The target was Regulatory protein GntR HTH from Chloroflexota, and the sequence used may represent one domain of it.

Target sequence: MSITRQPLVEQVIEHLRQQVQAQVYPVGSRLPPEPQLMAQLGVGRSTVREAIRALAHEGLLEVRQGDGTYVRAAVTTEPLAARLRQAKVQEVHEVRRALELEVVALAAERRSADDLTMIRHWLAVRTTALANGDTTAALNADIELHCAIAGATQNAMLRDLYRIFAVTLRDALGVLWDVTAPARDDHSHADLVAAIEAGDAETAIAVTRQILARHEATIYRYGAEEAHRQEAER

The site was almost entirely helical and drew on three stretches of the target: Leu84 to Arg96, Leu169 to Thr180, and Arg214 to Arg229. The binder, an 86-residue minibinder, laid its third helix across this surface, with helices 2 and 4 on either side.

Starting binder sequence: MSRFSERIRERMRALVRRQREAIARGEPDASERLLRLLQDAERVLRESGSKTLAVYVLLYAVDYAAENFPGNADVTDELFEILREV

Folding the sequences together gives this model.
Amino acid sequence: MSITRQPLVEQVIEHLRQQVQAQVYPVGSRLPPEPQLMAQLGVGRSTVREAIRALAHEGLLEVRQGDGTYVRAAVTTEPLAARLRQAKVQEVHEVRRALELEVVALAAERRSADDLTMIRHWLAVRTTALANGDTTAALNADIELHCAIAGATQNAMLRDLYRIFAVTLRDALGVLWDVTAPARDDHSHADLVAAIEAGDAETAIAVTRQILARHEATIYRYGAEEAHRQEAER
Amino acid sequence: MSRFSERIRERMRALVRRQREAIARGEPDASERLLRLLQDAERVLRESGSKTLAVYVLLYAVDYAAENFPGNADVTDELFEILREV
Repeated sequence: MSITRQPLVEQVIEHLRQQVQAQVYPVGSRLPPEPQLMAQLGVGRSTVREAIRALAHEGLLEVRQGDGTYVRAAVTTEPLAARLRQAKVQEVHEVRRALELEVVALAAERRSADDLTMIRHWLAVRTTALANGDTTAALNADIELHCAIAGATQNAMLRDLYRIFAVTLRDALGVLWDVTAPARDDHSHADLVAAIEAGDAETAIAVTRQILARHEATIYRYGAEEAHRQEAER
Repeated sequence: MSRFSERIRERMRALVRRQREAIARGEPDASERLLRLLQDAERVLRESGSKTLAVYVLLYAVDYAAENFPGNADVTDELFEILREV
């Protein structure tokens, strides 16, 4: 097996999804036959078939045996992580703020001794990784620390929702860890953990709000301009 | 593949070159740390599969640069302007 480049099937899926969403293929219409799609896209039959299967699973397409493939809907019920990647910047930040503030408040209120053991563990791993300049380990520990805090909310649905959101977002943020980690307040996460340990929801919220607020003016300025541009382009 | 136009990516590469040249000339506010931040920003633009997440991340870079390199406001302003064109 040779080393492969970026998955070709995923590129075809995204291309066809965009064409359905843009009404190049209207709801209810039939897609071109597979040989025509192969020619148009410059890909093999298995690639086209896998892409069609994926989009049918998402609810955008319907394969009618012996008849062809039809557009079933212009909008999919995509996984949350995919929705996050398509949202507006301001929407991402508002969801982040809503989730993180509620998570730290409930964690401070509801944490168990076992929860605190896990939280302290990941804080220590994060601290050590940062001190060693191990940015990959530091990012992984940061994700696990915040997920452990979400576990301390005693709300399994919130924990699971937050993990999907946090992993997606923090992987993107991790690109900047090499430059930003030493200059950031190394104690902010320790202050958060101390507030949670003390059961001090007000302090946990305040620390989290300060972290989030640091960049909010710039995010909201950009988001307002982004929404304005998109409205004008409609 | 990159979600950003070649024009946007070229503006970002030009910004990286400006900082590198400022360092080479020994300009008083030129900074190796700022150069590394700009190189990371360029990498985000080149490699990101999501415009939204890339812009979200790069707005943190704008604020970080403004806070930590106040003598380089022209660089920070240009980085934000590049993002506004996205």

Every structure and binding verdict here came from computation, and none from experiment.

Candidate 1 introduced S48F, G49D and F80Y into the starting design. Binder loop residues Ser48 and Gly49 had no lasting contact with the target, while Phe80 in helix 4 rested against target Thr218 and Arg221. The candidate came out behind in the prediction. No reliable binding pose emerged, and the loss could not be assigned to any one mutation.

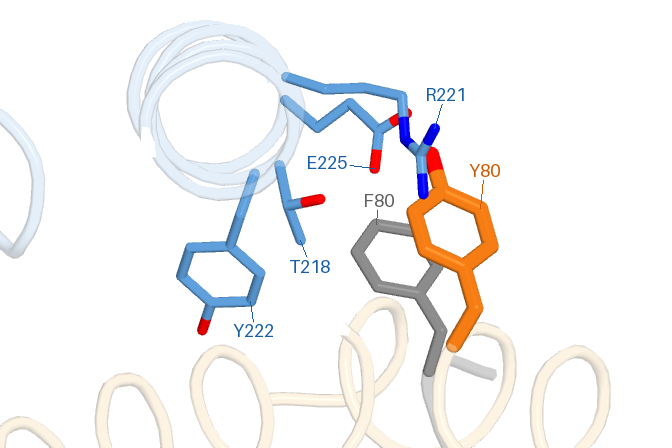
F80Y overlaid on the earlier pose near target Thr218, Arg221, Tyr222 and Glu225, with the old side chain gray, the new one orange and target residues blue. Dashes in these pictures mark polar contacts in a single prediction; the text goes by what most predictions agree on, which may be fewer bonds.

Candidate 2 combined R36H, E67L and V86M. Binder Arg36 and Glu67 only grazed target Val179 and Arg214, respectively, and the backbone of the terminal Val86 hydrogen-bonded to target Arg229. The calculation disfavored the set and left the binder's placement uncertain. These peripheral contacts offered no clear explanation.

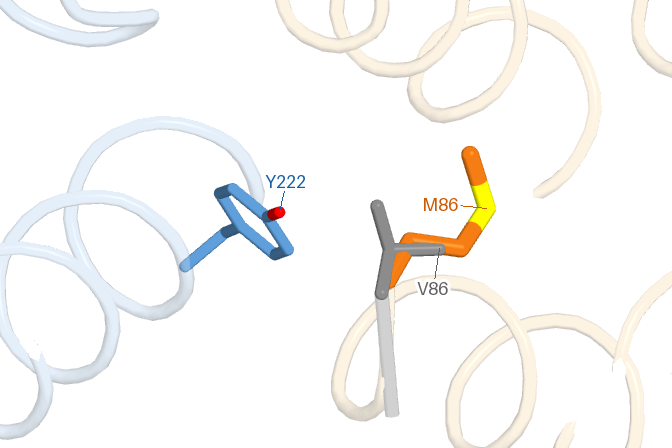
V86M overlaid on the earlier pose, beside target Tyr222.

Candidate 3 carried G49D alone, at the loop glycine that had no steady target partner. It fell behind the starting design in the prediction, with no dependable pose. Replacing glycine can restrict a loop's shape, which may have mattered in this background, but the contacts did not establish a cause.

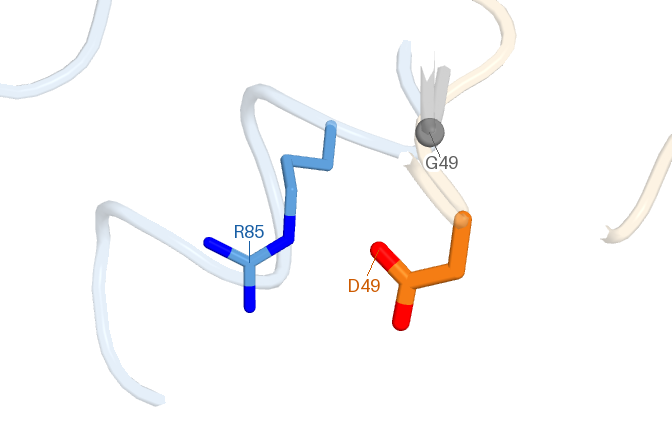
G49D, with target Arg85.

Candidate 4 brought together R36W, S50D and Y64E. Binder Arg36 brushed target Val179, and Ser50 in the loop lay against target Arg85 and hydrogen-bonded to its backbone. Binder Tyr64 in helix 3 covered target Val179 and Thr180, with a hydrogen bond to the Val179 backbone. This combination was disfavored by the calculation, and the complex could not be modelled with confidence. Trading an aromatic ring for a charge beside a valine was one plausible cost, though it was not isolated.

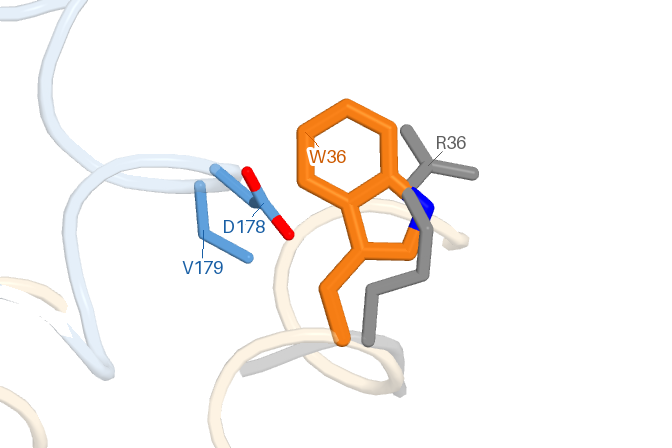
R36W superimposed on the earlier pose, near target Asp178 and Val179.

Candidate 5 made the single mutation S48F, replacing a loop serine that did not consistently reach the target. The prediction placed it behind the starting design. It gave no trustworthy pose to explain why, but adding a ring here was evidently not enough by itself.

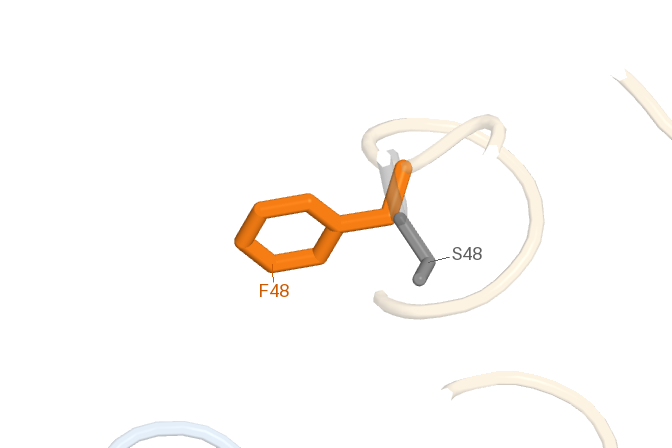
S48F overlaid on the earlier pose, with no target residue close enough to draw.

Candidate 6 was Y56S, in helix 3. Binder Tyr56 nestled among target Val89, Val92, His93, Leu169 and Ile219, and hydrogen-bonded to His93 and Arg96. The mutation was predicted to diminish binding, and no convincing arrangement of the two chains remained. Serine kept a hydroxyl but was probably too short either to fill this largely hydrophobic pocket or to reach its polar partners.

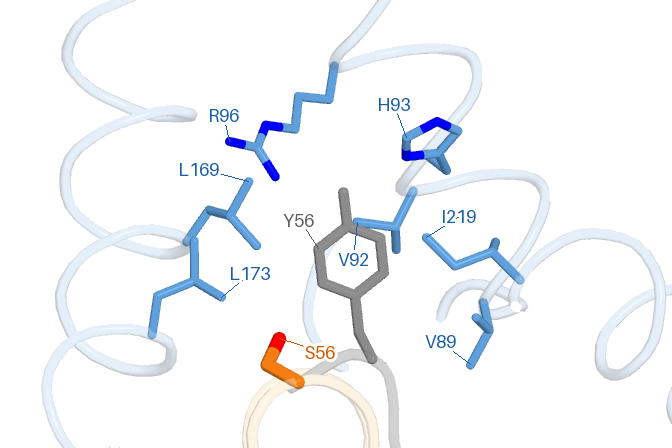
Y56S on the earlier pose, among target Val89, Val92, His93, Arg96, Leu169, Leu173 and Ile219.

Candidate 7 contained L37Y, T52W and R84Y. Binder Leu37 touched target Val179, while Thr52 sat against target Ala87, Lys88 and Val89 and hydrogen-bonded to the Ala87 backbone. Binder Arg84 formed a salt bridge with target Glu225 and, through its backbone, a hydrogen bond to target Arg229. In the prediction the trio came out behind, without a reliable pose. Crowding by the aromatic rings or loss of polar contacts could each have contributed.

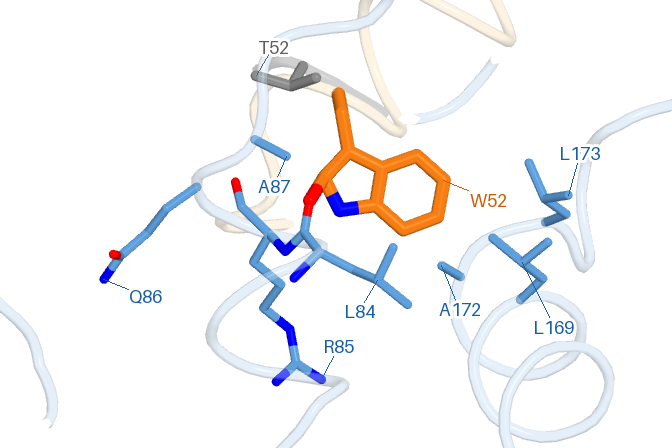
T52W, with target Leu84, Arg85, Gln86, Ala87, Leu169, Ala172 and Leu173.

Candidate 8 altered helix 3 with L53F, Y60E and D63A. Binder Leu53 leaned on target Arg85, and Tyr60 contacted target Leu173 and His215 while hydrogen-bonding to Arg96. Binder Asp63 hydrogen-bonded to target His215 and Thr218. The calculation disfavored this candidate and could not place it securely. Removing both a ring and a hydrogen-bonding group from the central helix was a likely burden, although the individual effects were not separated.

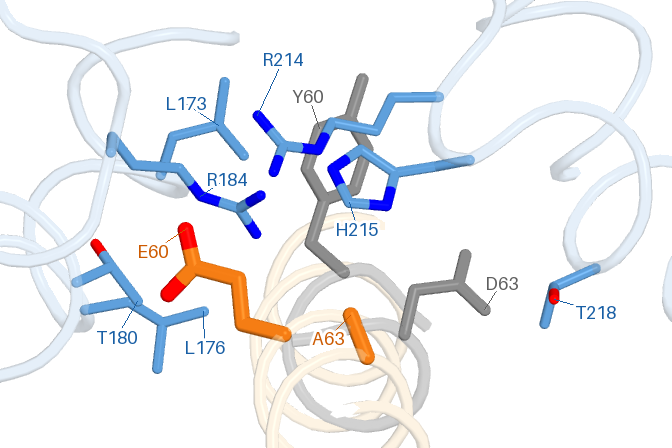
Y60E and D63A overlaid on the earlier pose, near target Leu173, Leu176, Thr180, His215 and Thr218.

Candidate 9 was V57K. Binder Val57, in helix 3, occupied a patch formed by target Ala172, Leu173 and Leu176. Lysine was predicted to diminish binding, and its contacts could not be assigned with confidence. A long, charged side chain would probably have had to shed water on this nonpolar patch with little in return.

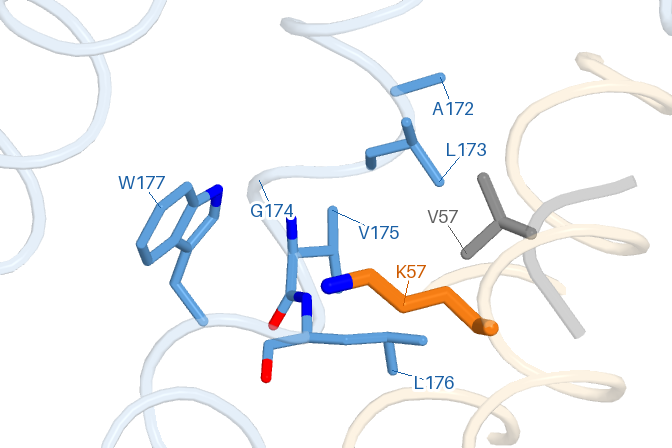
V57K on the earlier pose, facing target Ala172 through Trp177.

Candidate 10 grouped L37S, V44A and E67Q. In helix 2, binder Leu37 and Val44 met target Val179 and Val175, respectively, while binder Glu67 skimmed target Arg214. It came out behind in the prediction, with its binding geometry unresolved. Shortening two hydrophobic side chains may have loosened this flank, though a role for E67Q could not be excluded.

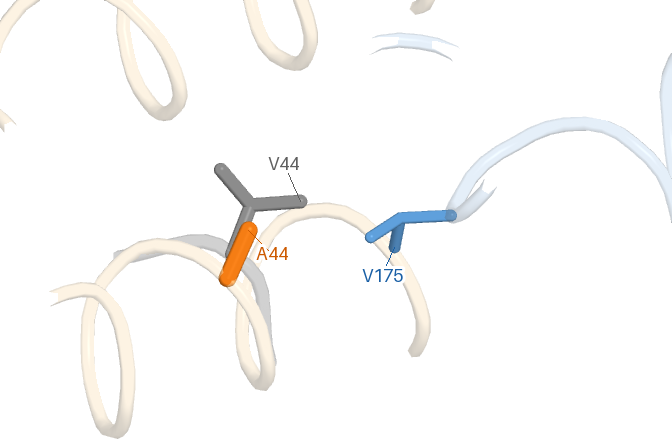
V44A superimposed on the earlier pose, beside target Val175.

Candidate 11 introduced R84N in helix 4, where the binder's arginine paired with target Glu225 and its backbone hydrogen-bonded to target Arg229. Asparagine was disfavored by the calculation, and no dependable complex resulted. Being short and neutral, it could not preserve the salt bridge, which probably accounted for the result.

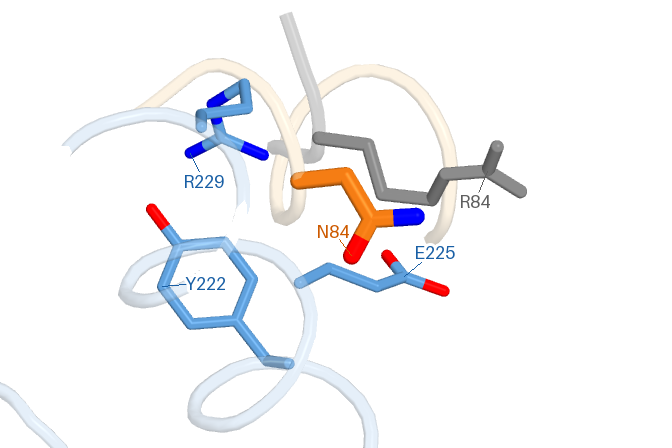
R84N overlaid on the earlier pose, with target Tyr222, Glu225 and Arg229.

Candidate 12 was E67P, at a helix 3 position only lightly in touch with target Arg214. The prediction put it behind and left its pose in doubt. Proline lacks the amide hydrogen used in helical hydrogen bonds, so a disturbed helix was possible, but the sparse contacts did not settle the cause.

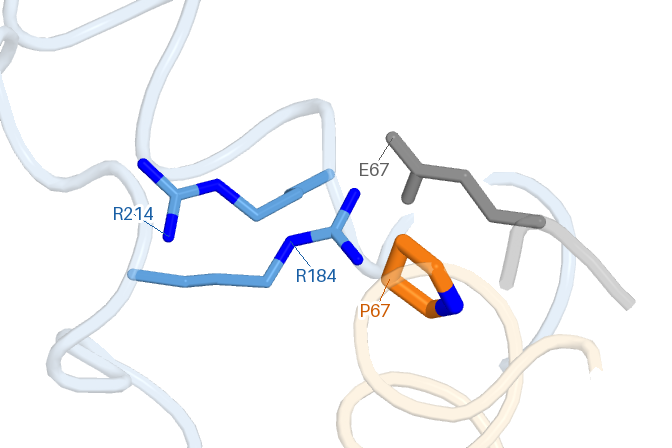
E67P, with target Arg184 and Arg214.

Candidate 13 reversed a charge in helix 2 with R36E, where the arginine had made only glancing contact with target Val179. The calculation disfavored it, and the binder had no well-defined placement. Repulsion from nearby target Asp178 was conceivable, although no modelled contact demonstrated it. The starting design remained the best design so far.

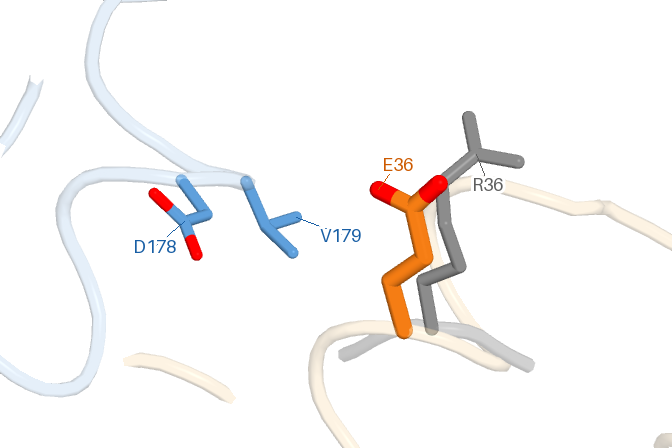
R36E on the earlier pose, near target Asp178 and Val179.

Candidate 14 combined D40A, S48F and G49D. Binder Asp40 in helix 2 lay just within reach of target Val175, Leu176 and Val179, while Ser48 and Gly49 had no steady partners. This candidate came out far ahead in the prediction and became the best design so far, with all three mutations carried forward. Binder Phe48 now rested on target Ala172, Asp49 formed a salt bridge with target Arg85, and Ala40 lightly touched target Val175 and Leu176. The unchanged binder Thr52 also gained contact with target Arg85.

S48F and G49D had been disfavored both singly and together with F80Y, so their effect appeared to depend on context. Removing a carboxylate beside the target's hydrophobic patch may have let helix 2 and the loop settle where the new side chains could engage. D40A was not tried alone, however, so the gain belonged to the combination.

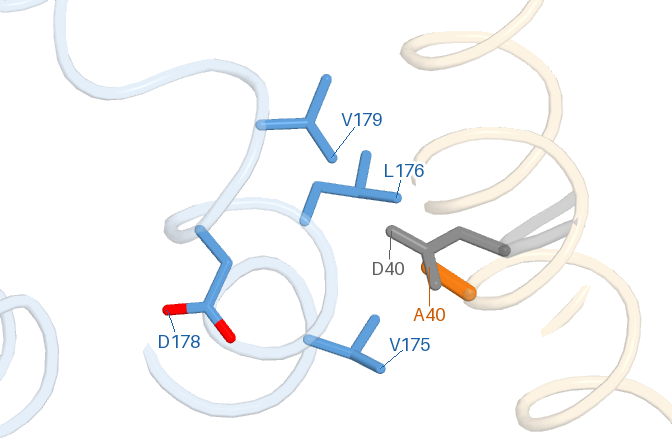
D40A, with target Val175, Leu176, Asp178 and Val179.

Candidate 15 added L83T to that design. Binder Leu83, in helix 4, had only marginal contact with target Tyr222. The mutation was predicted to boost binding and was kept in the best design so far. Thr83 still just grazed Tyr222, but elsewhere binder Ala40 now sat more firmly against target Leu176. The local contacts did not explain the gain, which might have reflected a small shift in how the helices were seated.

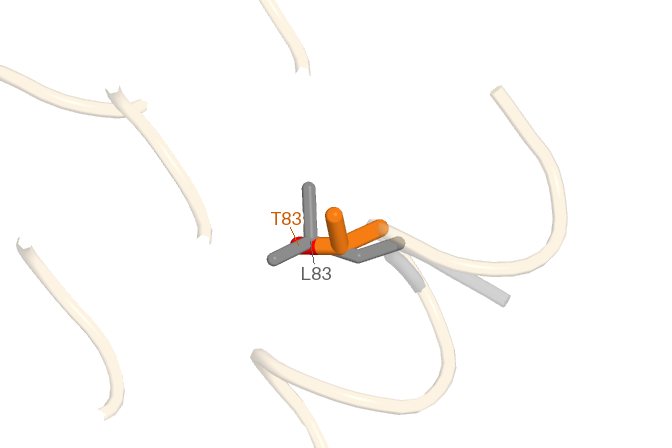
L83T, with no target residue near enough to be shown.

Candidate 16 applied R36P, D63N and F80M to candidate 15. Binder Arg36 brushed target Val179, and Asp63 lay against target His215 and Thr218, hydrogen-bonding to the latter's side chain and backbone. Binder Phe80 spanned target Thr218, Arg221, Tyr222 and Glu225. The calculation strongly disfavored the set, which yielded no credible pose and was not retained. A proline within helix 2, altered hydrogen bonding and the loss of a broad aromatic contact were all possible causes.

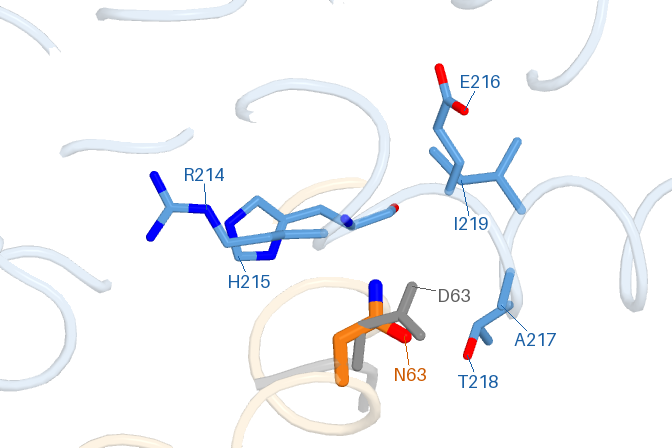
D63N overlaid on the earlier pose, alongside target Arg214 through Ile219.

The best design overall was candidate 15, carrying D40A, S48F, G49D and L83T. It came out far ahead of the starting design in the prediction, with a confidently modelled interface.

Final binder sequence: MSRFSERIRERMRALVRRQREAIARGEPDASERLLRLLQAAERVLREFDSKTLAVYVLLYAVDYAAENFPGNADVTDELFEITREV

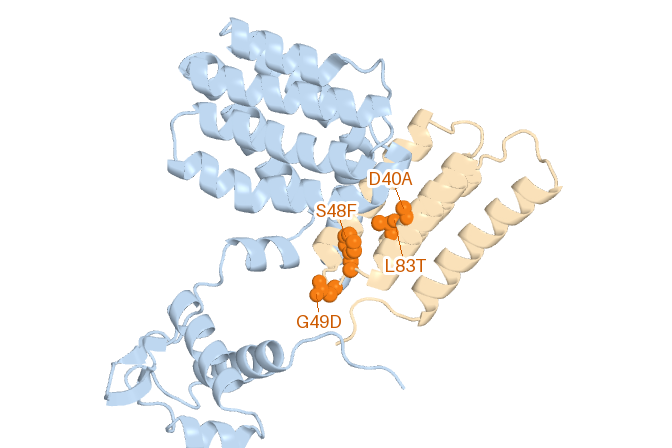
The final complex, with the target pale blue, the binder pale orange and side chains that differ from the start as orange spheres.

Against this target, the predictions favored a binder whose third helix presented aromatic and aliphatic side chains. Single mutations supported Tyr56 in the pocket around target Val89, His93 and Ile219, and a nonpolar Val57 against target Ala172, Leu173 and Leu176. Binder Leu59, Tyr60 and Tyr64 extended that surface in the model, while Ser50, Thr52 and Asp63 supplied hydrogen bonds, though their individual contributions were not isolated.

On one flank, the predictions favored a small, neutral Ala40, an aromatic Phe48 and an acidic Asp49 as a set, with these binder residues facing target Leu176, Ala172 and Arg85, respectively. On the other, they favored binder Thr83 over leucine and a positive Arg84 opposite target Glu225, with binder Phe80 retained against the same target helix. They argued against shrinking binder Tyr56, putting charge on the hydrophobic patch, giving up the salt bridge to target Glu225, or making either loop mutation, S48F or G49D, in isolation. Every candidate that changed binder Arg36 or Glu67, including both with a helical proline, was also disfavored, so light contact with the target did not mean that a position was free to vary.